# A minibinder on the strands of a Bacteroides F5/8 type C domain

The surface covered by the binder consisted mainly of β-strands, which offered backbone hydrogen bonds and hydrophobic side chains bordered by charged ones. It belonged to the target, an F5/8 type C domain-containing protein from Bacteroides. All structures and changes in binding described here were computed rather than measured.

Target sequence: MMELDWSINFHNTGLWVGYDTSDMVAVIDLGSLQRISSVEVSALTDLSAWIMGPQAISVFFSSDGKSYKRVSRQTYQAPTDAMGEKRSELNRLSFNKKSARYVKVLVEPFKGLPKGHSSEGEPPFLFVDEIRVD

Starting binder, 94 residues: GSHVFRPPRRALLRRPDGRRSPAPVFLRPDGDEVTVTAFIFDPARVPPGSVVELRRLDSRDRVVEVRRRPLPPGERRLAFVLAARPDDFFRRIR

A model of the two together, with the target as the first chain:
Amino acid sequence: MMELDWSINFHNTGLWVGYDTSDMVAVIDLGSLQRISSVEVSALTDLSAWIMGPQAISVFFSSDGKSYKRVSRQTYQAPTDAMGEKRSELNRLSFNKKSARYVKVLVEPFKGLPKGHSSEGEPPFLFVDEIRVD
Amino acid sequence: GSHVFRPPRRALLRRPDGRRSPAPVFLRPDGDEVTVTAFIFDPARVPPGSVVELRRLDSRDRVVEVRRRPLPPGERRLAFVLAARPDDFFRRIR
């Protein structure tokens, strides 16, 4: 499998950060209170490279960076049929517009590669290259 | 207003002939340090003398810091231990 060669295709989609068996937790300071209605997380699926998208994304808001309330959570199903297919996806969470200065994004990886994968059950990588807040 | 955030660091694998290809990085914060590990998917195809170049980018995607370490033959992971920064995971894009 030519894992390094497909990384050239990612040169045009931005920089990917990998997470190995751990949740991604990012805290973003918008600098002031902003009215926010969506968060997008750009993530990679490439089952041949043991890369899966998020199992879940949760978004929390805060005005002071200390007290956070969850405003959205989305879960995702593991792929069933696409072995080896590589894709990037914008995972958008939308909600009623609310004020926040600090946005916490928690991305939970799948616990194991899906049924039918040659390495079924092994923990996949989680790769993210961009977060958008609107 | 849209607010866009991207990781501040990129790793490149630079071959002896000058060709470069991207490599993903893994982040592991540990107190006042962060370990940034470049990952090589197919180390058997990496020629001897190749170098991993770790770049840090500013909010306009300009390279503002570069660190280099040779990649030992067959090595799949190469770590850089750095002082922690508030934007180690995501930087604002302007």

Each variant was made from the best design so far, called the parent, and compared with it. Residues belong to the binder unless assigned to the target.

## The fourth strand and its surroundings

The first variant had leucine in place of Ala11, which grazed target Leu15, and isoleucine in place of Phe26, a fourth-strand residue lying against target Gly18, Tyr19, Asp20, Phe125 and Phe127. These mutations rendered the binder far less potent in predicted binding. No reliable pose emerged, so contacts could not explain the loss, though a branched side chain may have replaced a flat ring poorly.

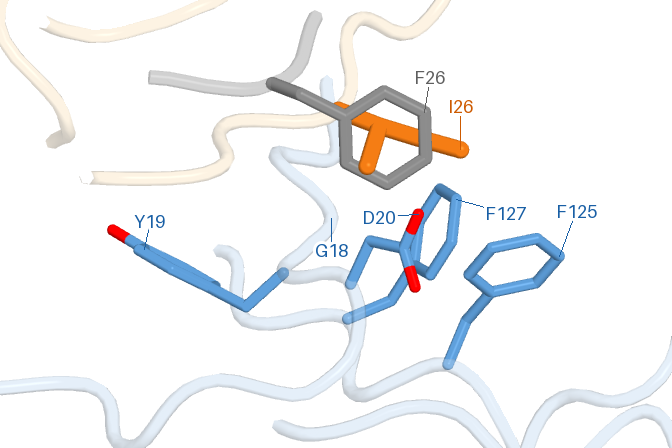
Isoleucine in place of Phe26 near target Tyr19, Phe125 and Phe127, with the old side chain gray, the new one orange and target residues blue. Each close-up shows one of several predicted models, with close polar atoms joined by dashes; some don't hold up in repeat predictions, and the text doesn't count them.

Next came tyrosine in place of Asp42, a loop residue without steady contact, and tryptophan in place of Arg77, which formed a salt bridge with target Asp20. In a word, the prediction was worse. Tyr42 reached target Trp6, but Trp77 found no partner, and Phe39 and Phe41 lost contacts. The new packing apparently did not repay these losses and the broken bridge.

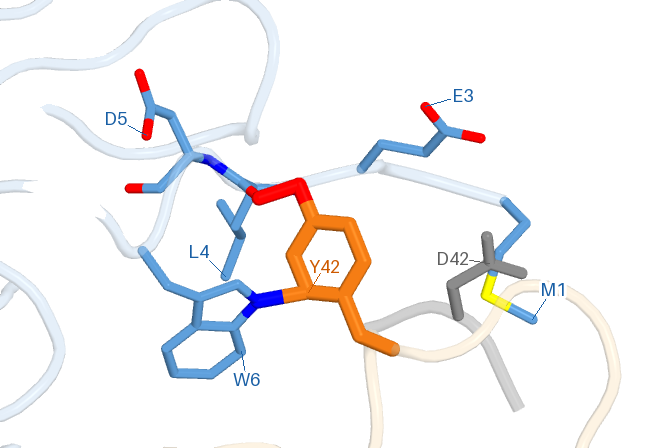
Tyrosine in place of Asp42, near target Leu4 and Trp6.

## The amino terminus and the aromatic contacts

His3, in the first strand, touched target Leu30, Gln34 and Val133. One variant combined glutamate in place of His3 with two mutations at noncontacting positions, glutamate in place of Arg20 and aspartate in place of Glu33. Carrying these, the binder formed a stronger predicted interaction and became the parent. Glu3 kept only the backbone hydrogen bond to target Val133, against which Phe5 now packed. Added negative charge may have suited this arginine-rich binder, but no mutation was isolated.

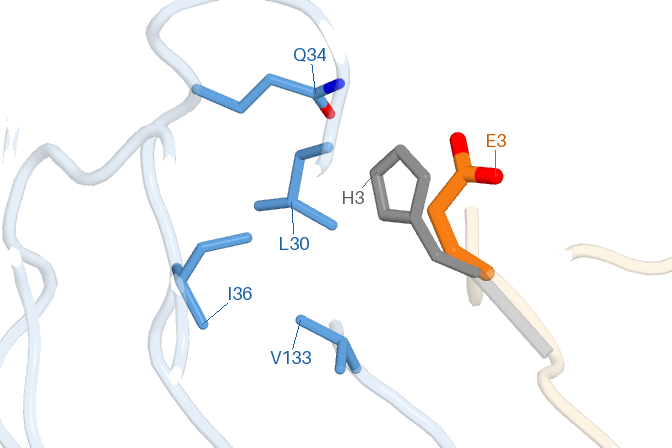
Glutamate in place of His3, near target Leu30, Gln34 and Val133.

Another variant had tyrosine in place of Gly1, which brushed target Val133 and Asp134, and lysine in place of Arg92, which hydrogen-bonded to the backbone of target Leu30. Predicted affinity stood about level with that of the parent, which was retained. Tyr1 covered target Leu30, Gln34, Ile36 and Val133, while Lys92 lost the bond. Gain and loss may have cancelled.

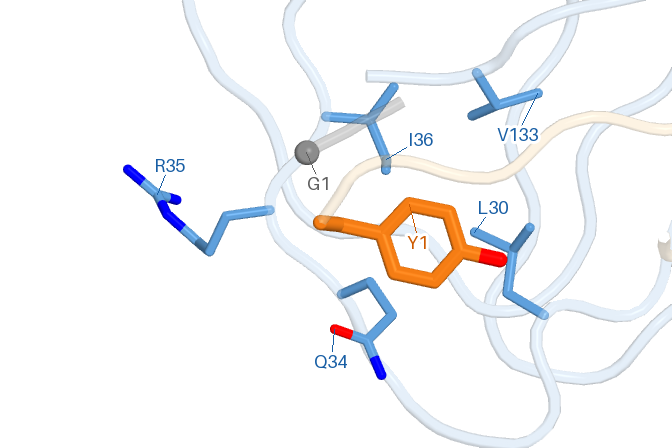
Tyrosine in place of Gly1 near target Leu30, Gln34 and Ile36, with the parent overlaid on the new pose.

Lysine in place of Glu3, the backbone partner of target Val133, accompanied methionine in place of Phe26, the ring beside target Tyr19, Phe125 and Phe127. Once both were in the sequence, predicted affinity was far lower. Lys3 kept the bond and touched target Gln34, but the binder shifted and Met26 met only target Val17. A flexible chain probably could not hold the aromatic patch.

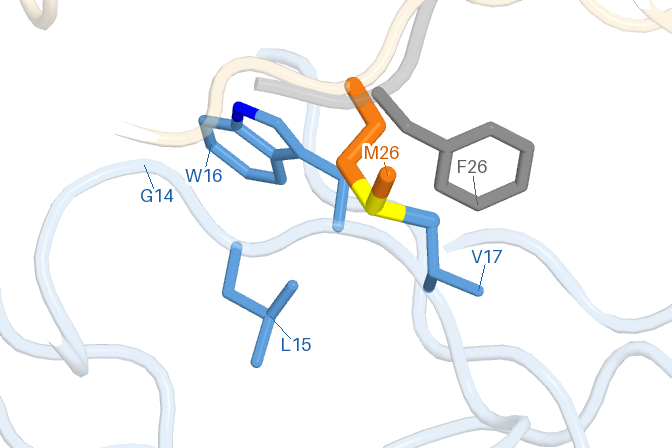
Methionine in place of Phe26 near target Trp16 and Val17, with the parent overlaid on the new pose.

Phe90, in the ninth strand, rested among target Met24, Ala26, Val128, Glu130 and Ile131. Glutamate in place of Phe90, with lysine in place of the noncontacting Arg19, yielded a binder predicted to grip far less firmly. In an altered pose, Glu90 lay against target Val25 and Val27. Burying a carboxylate in the largely nonpolar original site was probably too costly.

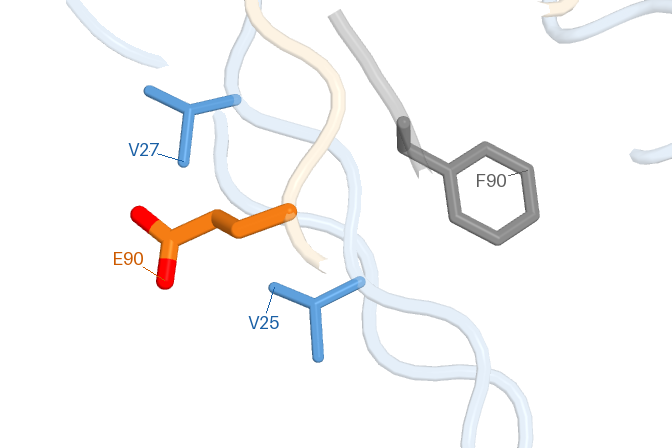
Glutamate in place of Phe90 near target Val25 and Val27, with the parent overlaid on the new pose.

Leucine in place of Gly1 and isoleucine in place of Pro86 changed loop residues that skimmed the target's carboxyl terminus and its Val27, respectively. The pair rendered the binder less potent in the model. Leu1 gained target Leu30, Gln34 and Ile36, but Ile86 made no lasting contact, the pose moved, and Phe89 left target Tyr19. Proline's rigidity may have helped position that loop.

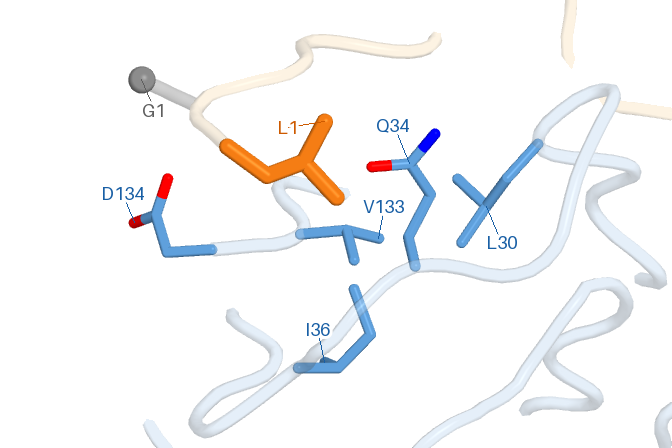
Leucine in place of Gly1, near target Leu30, Gln34 and Ile36.

Tyrosine in place of Phe26, on the target's aromatic patch, came with leucine in place of Phe90, in the site around target Met24 and Val128. Summed up briefly, predicted binding was far worse. Tyr26 touched only target Val17 and Phe125, while Leu90 met target Trp16, Ala26, Ile28 and Ile131. Both mutations were conservative, suggesting that exact shape mattered at one site or both.

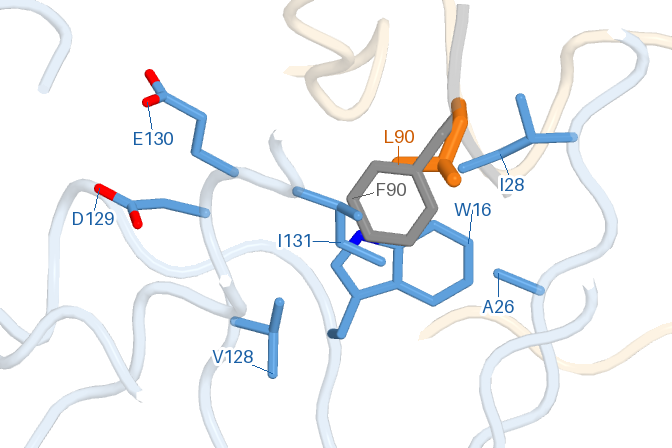
Leucine in place of Phe90, near target Trp16, Ala26, Ile28 and Ile131.

Phe5 lay against target Ile28, Leu30, Ile131 and Val133, and Arg6 formed a salt bridge with target Glu130. Carrying tryptophan in place of Phe5, lysine in place of Arg6 and glutamine in place of the noncontacting Glu20, the binder formed a far weaker predicted interaction. Trp5 kept its backbone bond to target Ile131 but packed only against target Ile28 and Asp29. Lys6 touched target Glu130 without bridging. The larger ring and shorter cation may both have fitted poorly.

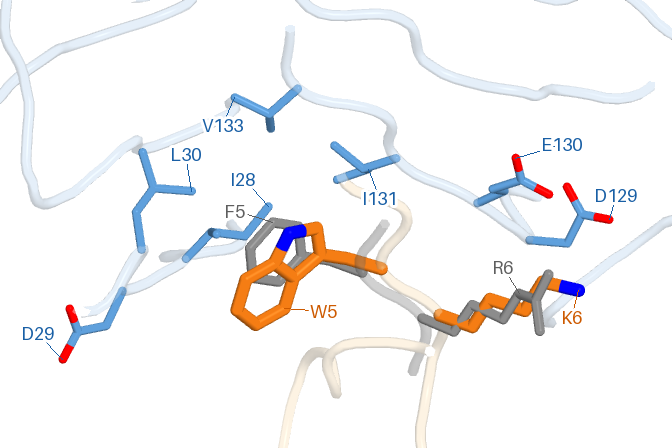
Tryptophan in place of Phe5 and lysine in place of Arg6, near target Ile28, Asp29 and Glu130.

## The contact strands and adjoining loops

Alanine in place of Pro8 and valine in place of Ile93 altered two loop residues without steady target contacts. Predicted affinity stood above the parent's, and both mutations were carried forward. Neither new residue engaged the target, but Leu27 gained a backbone bond to target Gly18 and packing against target Tyr19, while Phe90 reached target Val17. The benefit was presumably indirect, through better seating of the strands.

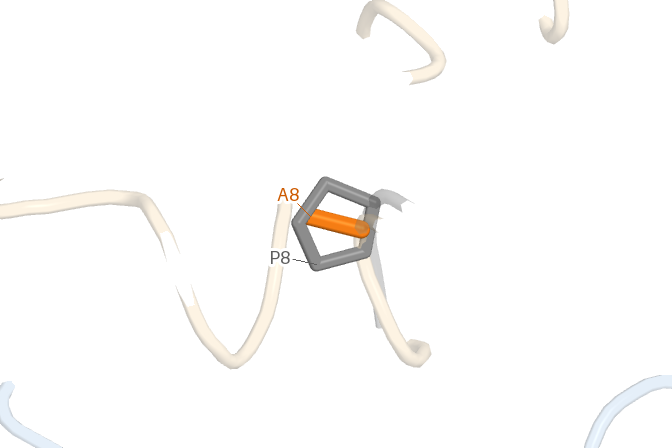
Alanine in place of Pro8, with no target residue near enough to draw.

The next variant had tyrosine in place of Val4, which touched target Glu130, and arginine in place of Phe5, which covered target Ile28 and Leu30. With these in the sequence, computed affinity was far lower. Tyr4 added a hydrogen bond to target Arg132, and Arg5 bonded to the backbone of target Asp29 but lost target Leu30. Polar bonds apparently could not replace hydrophobic burial.

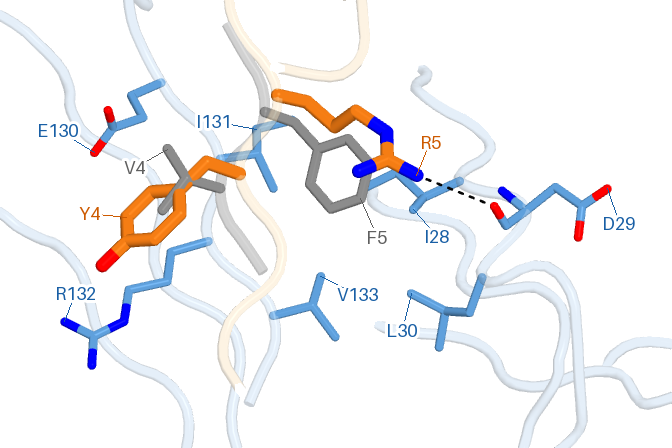
Arginine in place of Phe5 and tyrosine in place of Val4, near target Ile28, Asp29, Leu30 and Arg132.

Phe89 lightly touched target Tyr19 and Val25, whereas Leu57 had no steady partner. Tyrosine in place of Phe89, with glutamate in place of Leu57, yielded a binder expected to grip less firmly. Tyr89 settled on target Trp16 and Ala26 as the binder moved, and Val25 lost its backbone bond to target Gly18. Either mutation could have disturbed the strand pairing.

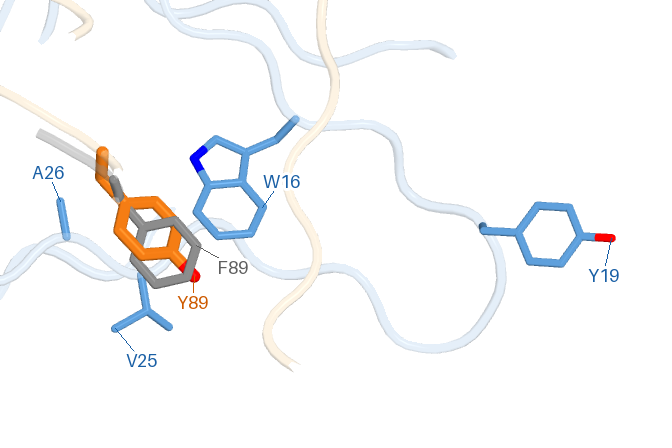
Tyrosine in place of Phe89, near target Trp16, Tyr19, Val25 and Ala26.

Histidine in place of Phe5, beside target Ile28 and Leu30, was paired with tyrosine in place of Phe26, on the aromatic patch. This rendered the binder far less potent in the prediction. His5 touched target Ile28 and Ile131 but lost target Leu30, and Tyr26 kept the old contacts except target Asp20. Added polarity was plausibly costly even where a ring remained.

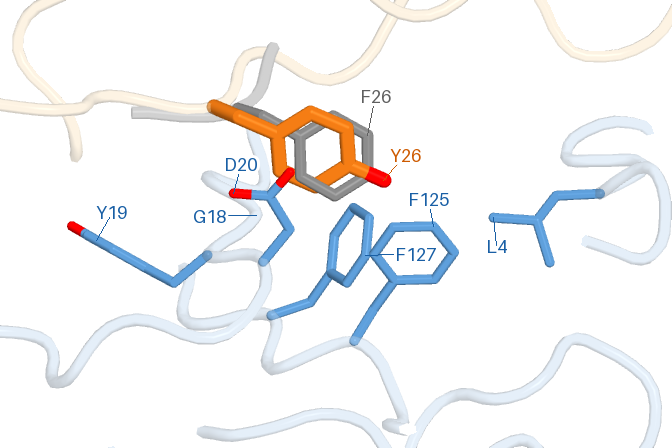
Tyrosine in place of Phe26, near target Tyr19, Asp20, Phe125 and Phe127.

Pro7 sat against target Trp16, Val17 and Asp129, while Phe90 filled its nonpolar site. A variant introduced phenylalanine in place of Pro7, arginine in place of Phe90 and alanine in place of the noncontacting Pro29. In short, predicted binding was far worse. The pose changed, and none of the three held a contact. Bulk at position 7 or charge at position 90 probably prevented close packing.

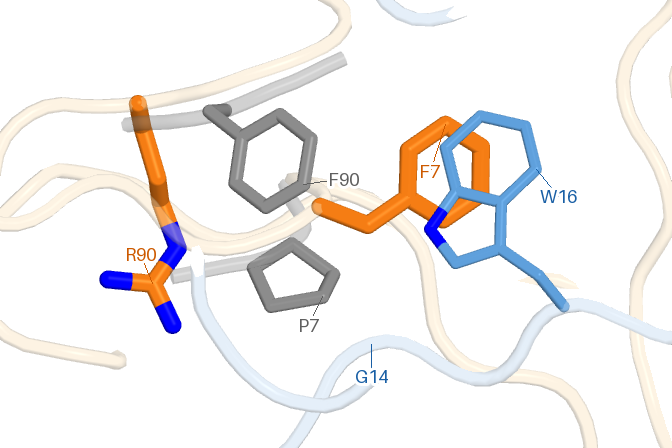
Arginine in place of Phe90 and phenylalanine in place of Pro7, with target Gly14 and Trp16 and the parent overlaid on the new pose.

Histidine in place of Phe26, on the aromatic patch, accompanied lysine in place of Arg92, which bonded to the backbone of target Asp29 and Leu30. Carrying both, the binder formed a far weaker modelled interaction. It shifted, leaving His26 against only target Val17 and Lys92 unengaged. Because Lys92 had appeared in a neutral variant, the smaller, more polar ring was the likelier cause.

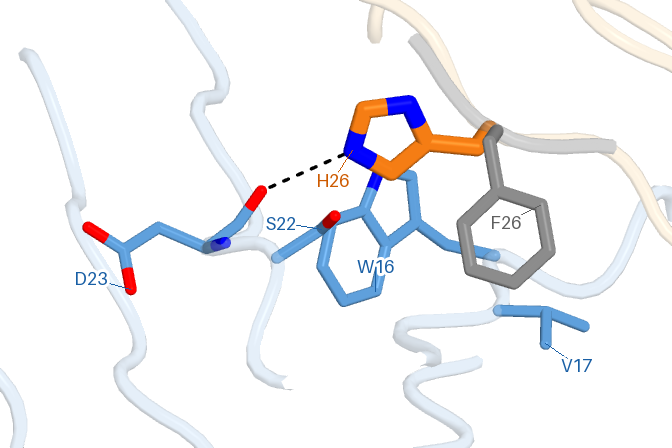
Histidine in place of Phe26 near target Trp16 and Val17, with the parent overlaid on the new pose.

Glutamate in place of the noncontacting Arg45 came with arginine in place of Phe90, which touched target Val17, Met24, Ala26, Val128 and Ile131. Predicted affinity stood far below the parent's. The binder was displaced, and neither new residue held the target. The site around position 90 appeared to reject charge of either sign.

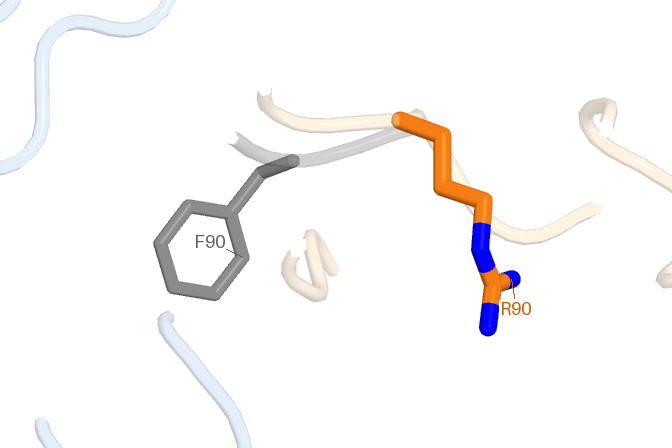
Arginine in place of Phe90, with the parent overlaid on the new pose and no target residue near enough to draw.

## The paired backbone and the rim

Leu27 lay on target Val17 and Tyr19 and bonded to target Gly18, while Arg10 grazed target Leu15. Once the sequence had valine in place of Leu27 and glutamate in place of Arg10, predicted affinity was lower. Neither kept a steady contact, and Val25 and Phe90 both lost target Val17. Valine may have been too short to complete this hydrophobic cluster.

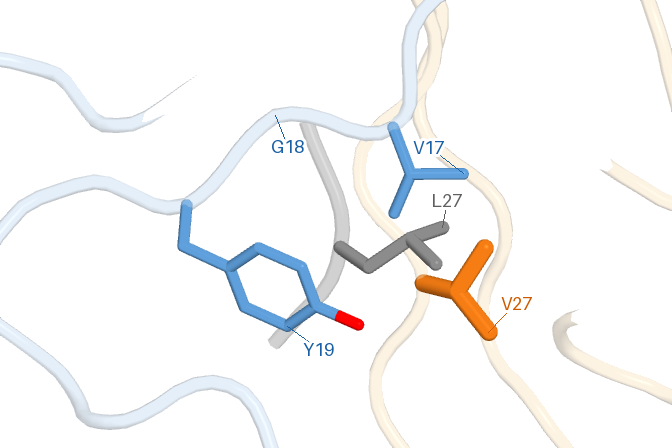
Valine in place of Leu27, near target Val17, Gly18 and Tyr19.

Alanine in place of Val34 and asparagine in place of Phe41 changed a strand residue and a loop residue, neither steadily touching the target in the parent. They yielded a binder predicted to grip more firmly, which became the parent. Asn41 hydrogen-bonded to target Asn12, and Ser2 and Pro86 gained backbone bonds to target Asp134 and Val27, respectively. A small amide plausibly suited this polar rim, although Ala34, still without contact, may have helped indirectly.

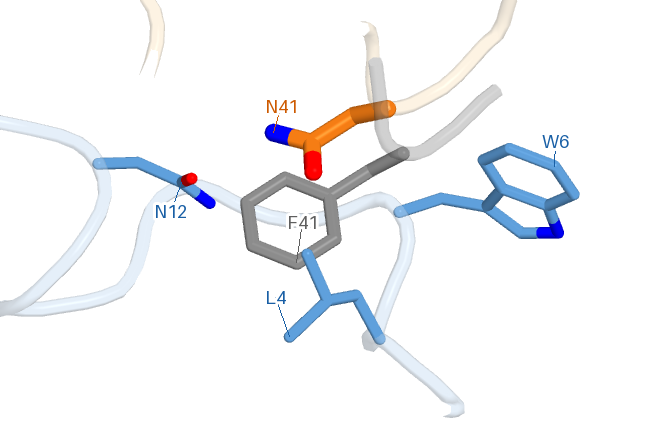
Asparagine in place of Phe41, near target Leu4, Trp6 and Asn12.

Arg6 still bridged to target Glu130, Leu27 still covered target Val17 and Tyr19, and Asp42 lacked a partner. Leucine in place of Arg6, valine in place of Leu27 and phenylalanine in place of Asp42 rendered the binder far less potent in predicted binding. Phe42 reached target Trp6, but Leu6 could not form the salt bridge. Val27 kept its backbone bond yet again missed target Val17. These losses probably outweighed the peripheral gain.

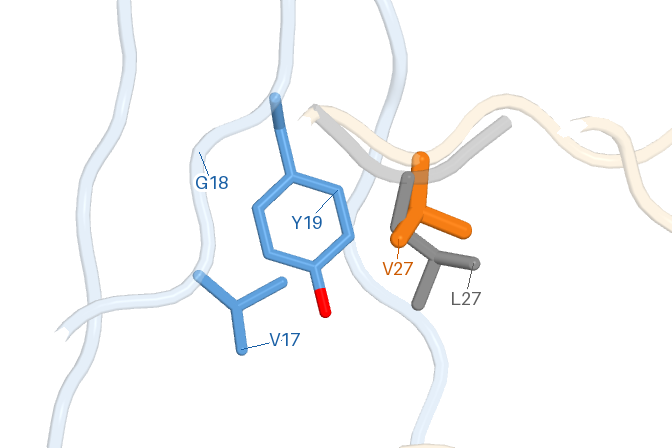
Valine in place of Leu27, beside target Val17, Gly18 and Tyr19.

## The whole interface

The best design carried Glu3, Ala8, Glu20, Asp33, Ala34, Asn41 and Val93, and its predicted binding was far better than that of the starting binder.

Final sequence: GSEVFRPARRALLRRPDGRESPAPVFLRPDGDDATVTAFINDPARVPPGSVVELRRLDSRDRVVEVRRRPLPPGERRLAFVLAARPDDFFRRVR

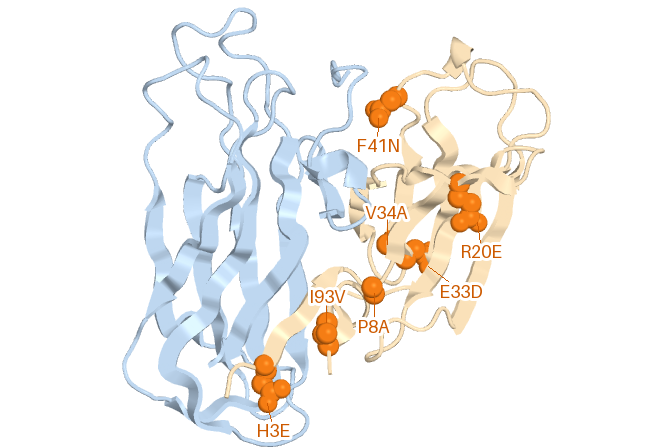
The final complex, with the target pale blue, the binder pale orange and side chains that differ from the start as orange spheres.

Since mutations always came in groups, the role of each position remained an inference. The predictions favored three phenylalanines: Phe5 against target Ile28 and Leu30, Phe26 against target Tyr19, Phe125 and Phe127, and Phe90 among target Val17, Met24, Ala26, Val128 and Ile131. Every variant that replaced one fared far worse, even with another aromatic ring at position 5 or 26.

Around these anchors, the predictions favored backbone pairing with target Gly18, Val27, Ile131 and Val133, a leucine at position 27 to reach target Val17, and an arginine at position 6 to bridge to target Glu130. They also favored keeping Pro7 and Pro86, and a small polar residue at position 41 facing target Asn12.

They disfavored charge or added polarity at the anchors, and extra packing near target Trp6 or Ile36 brought no net gain in the combinations tried. Every predicted improvement left the anchors intact and changed residues at the rim or away from the interface.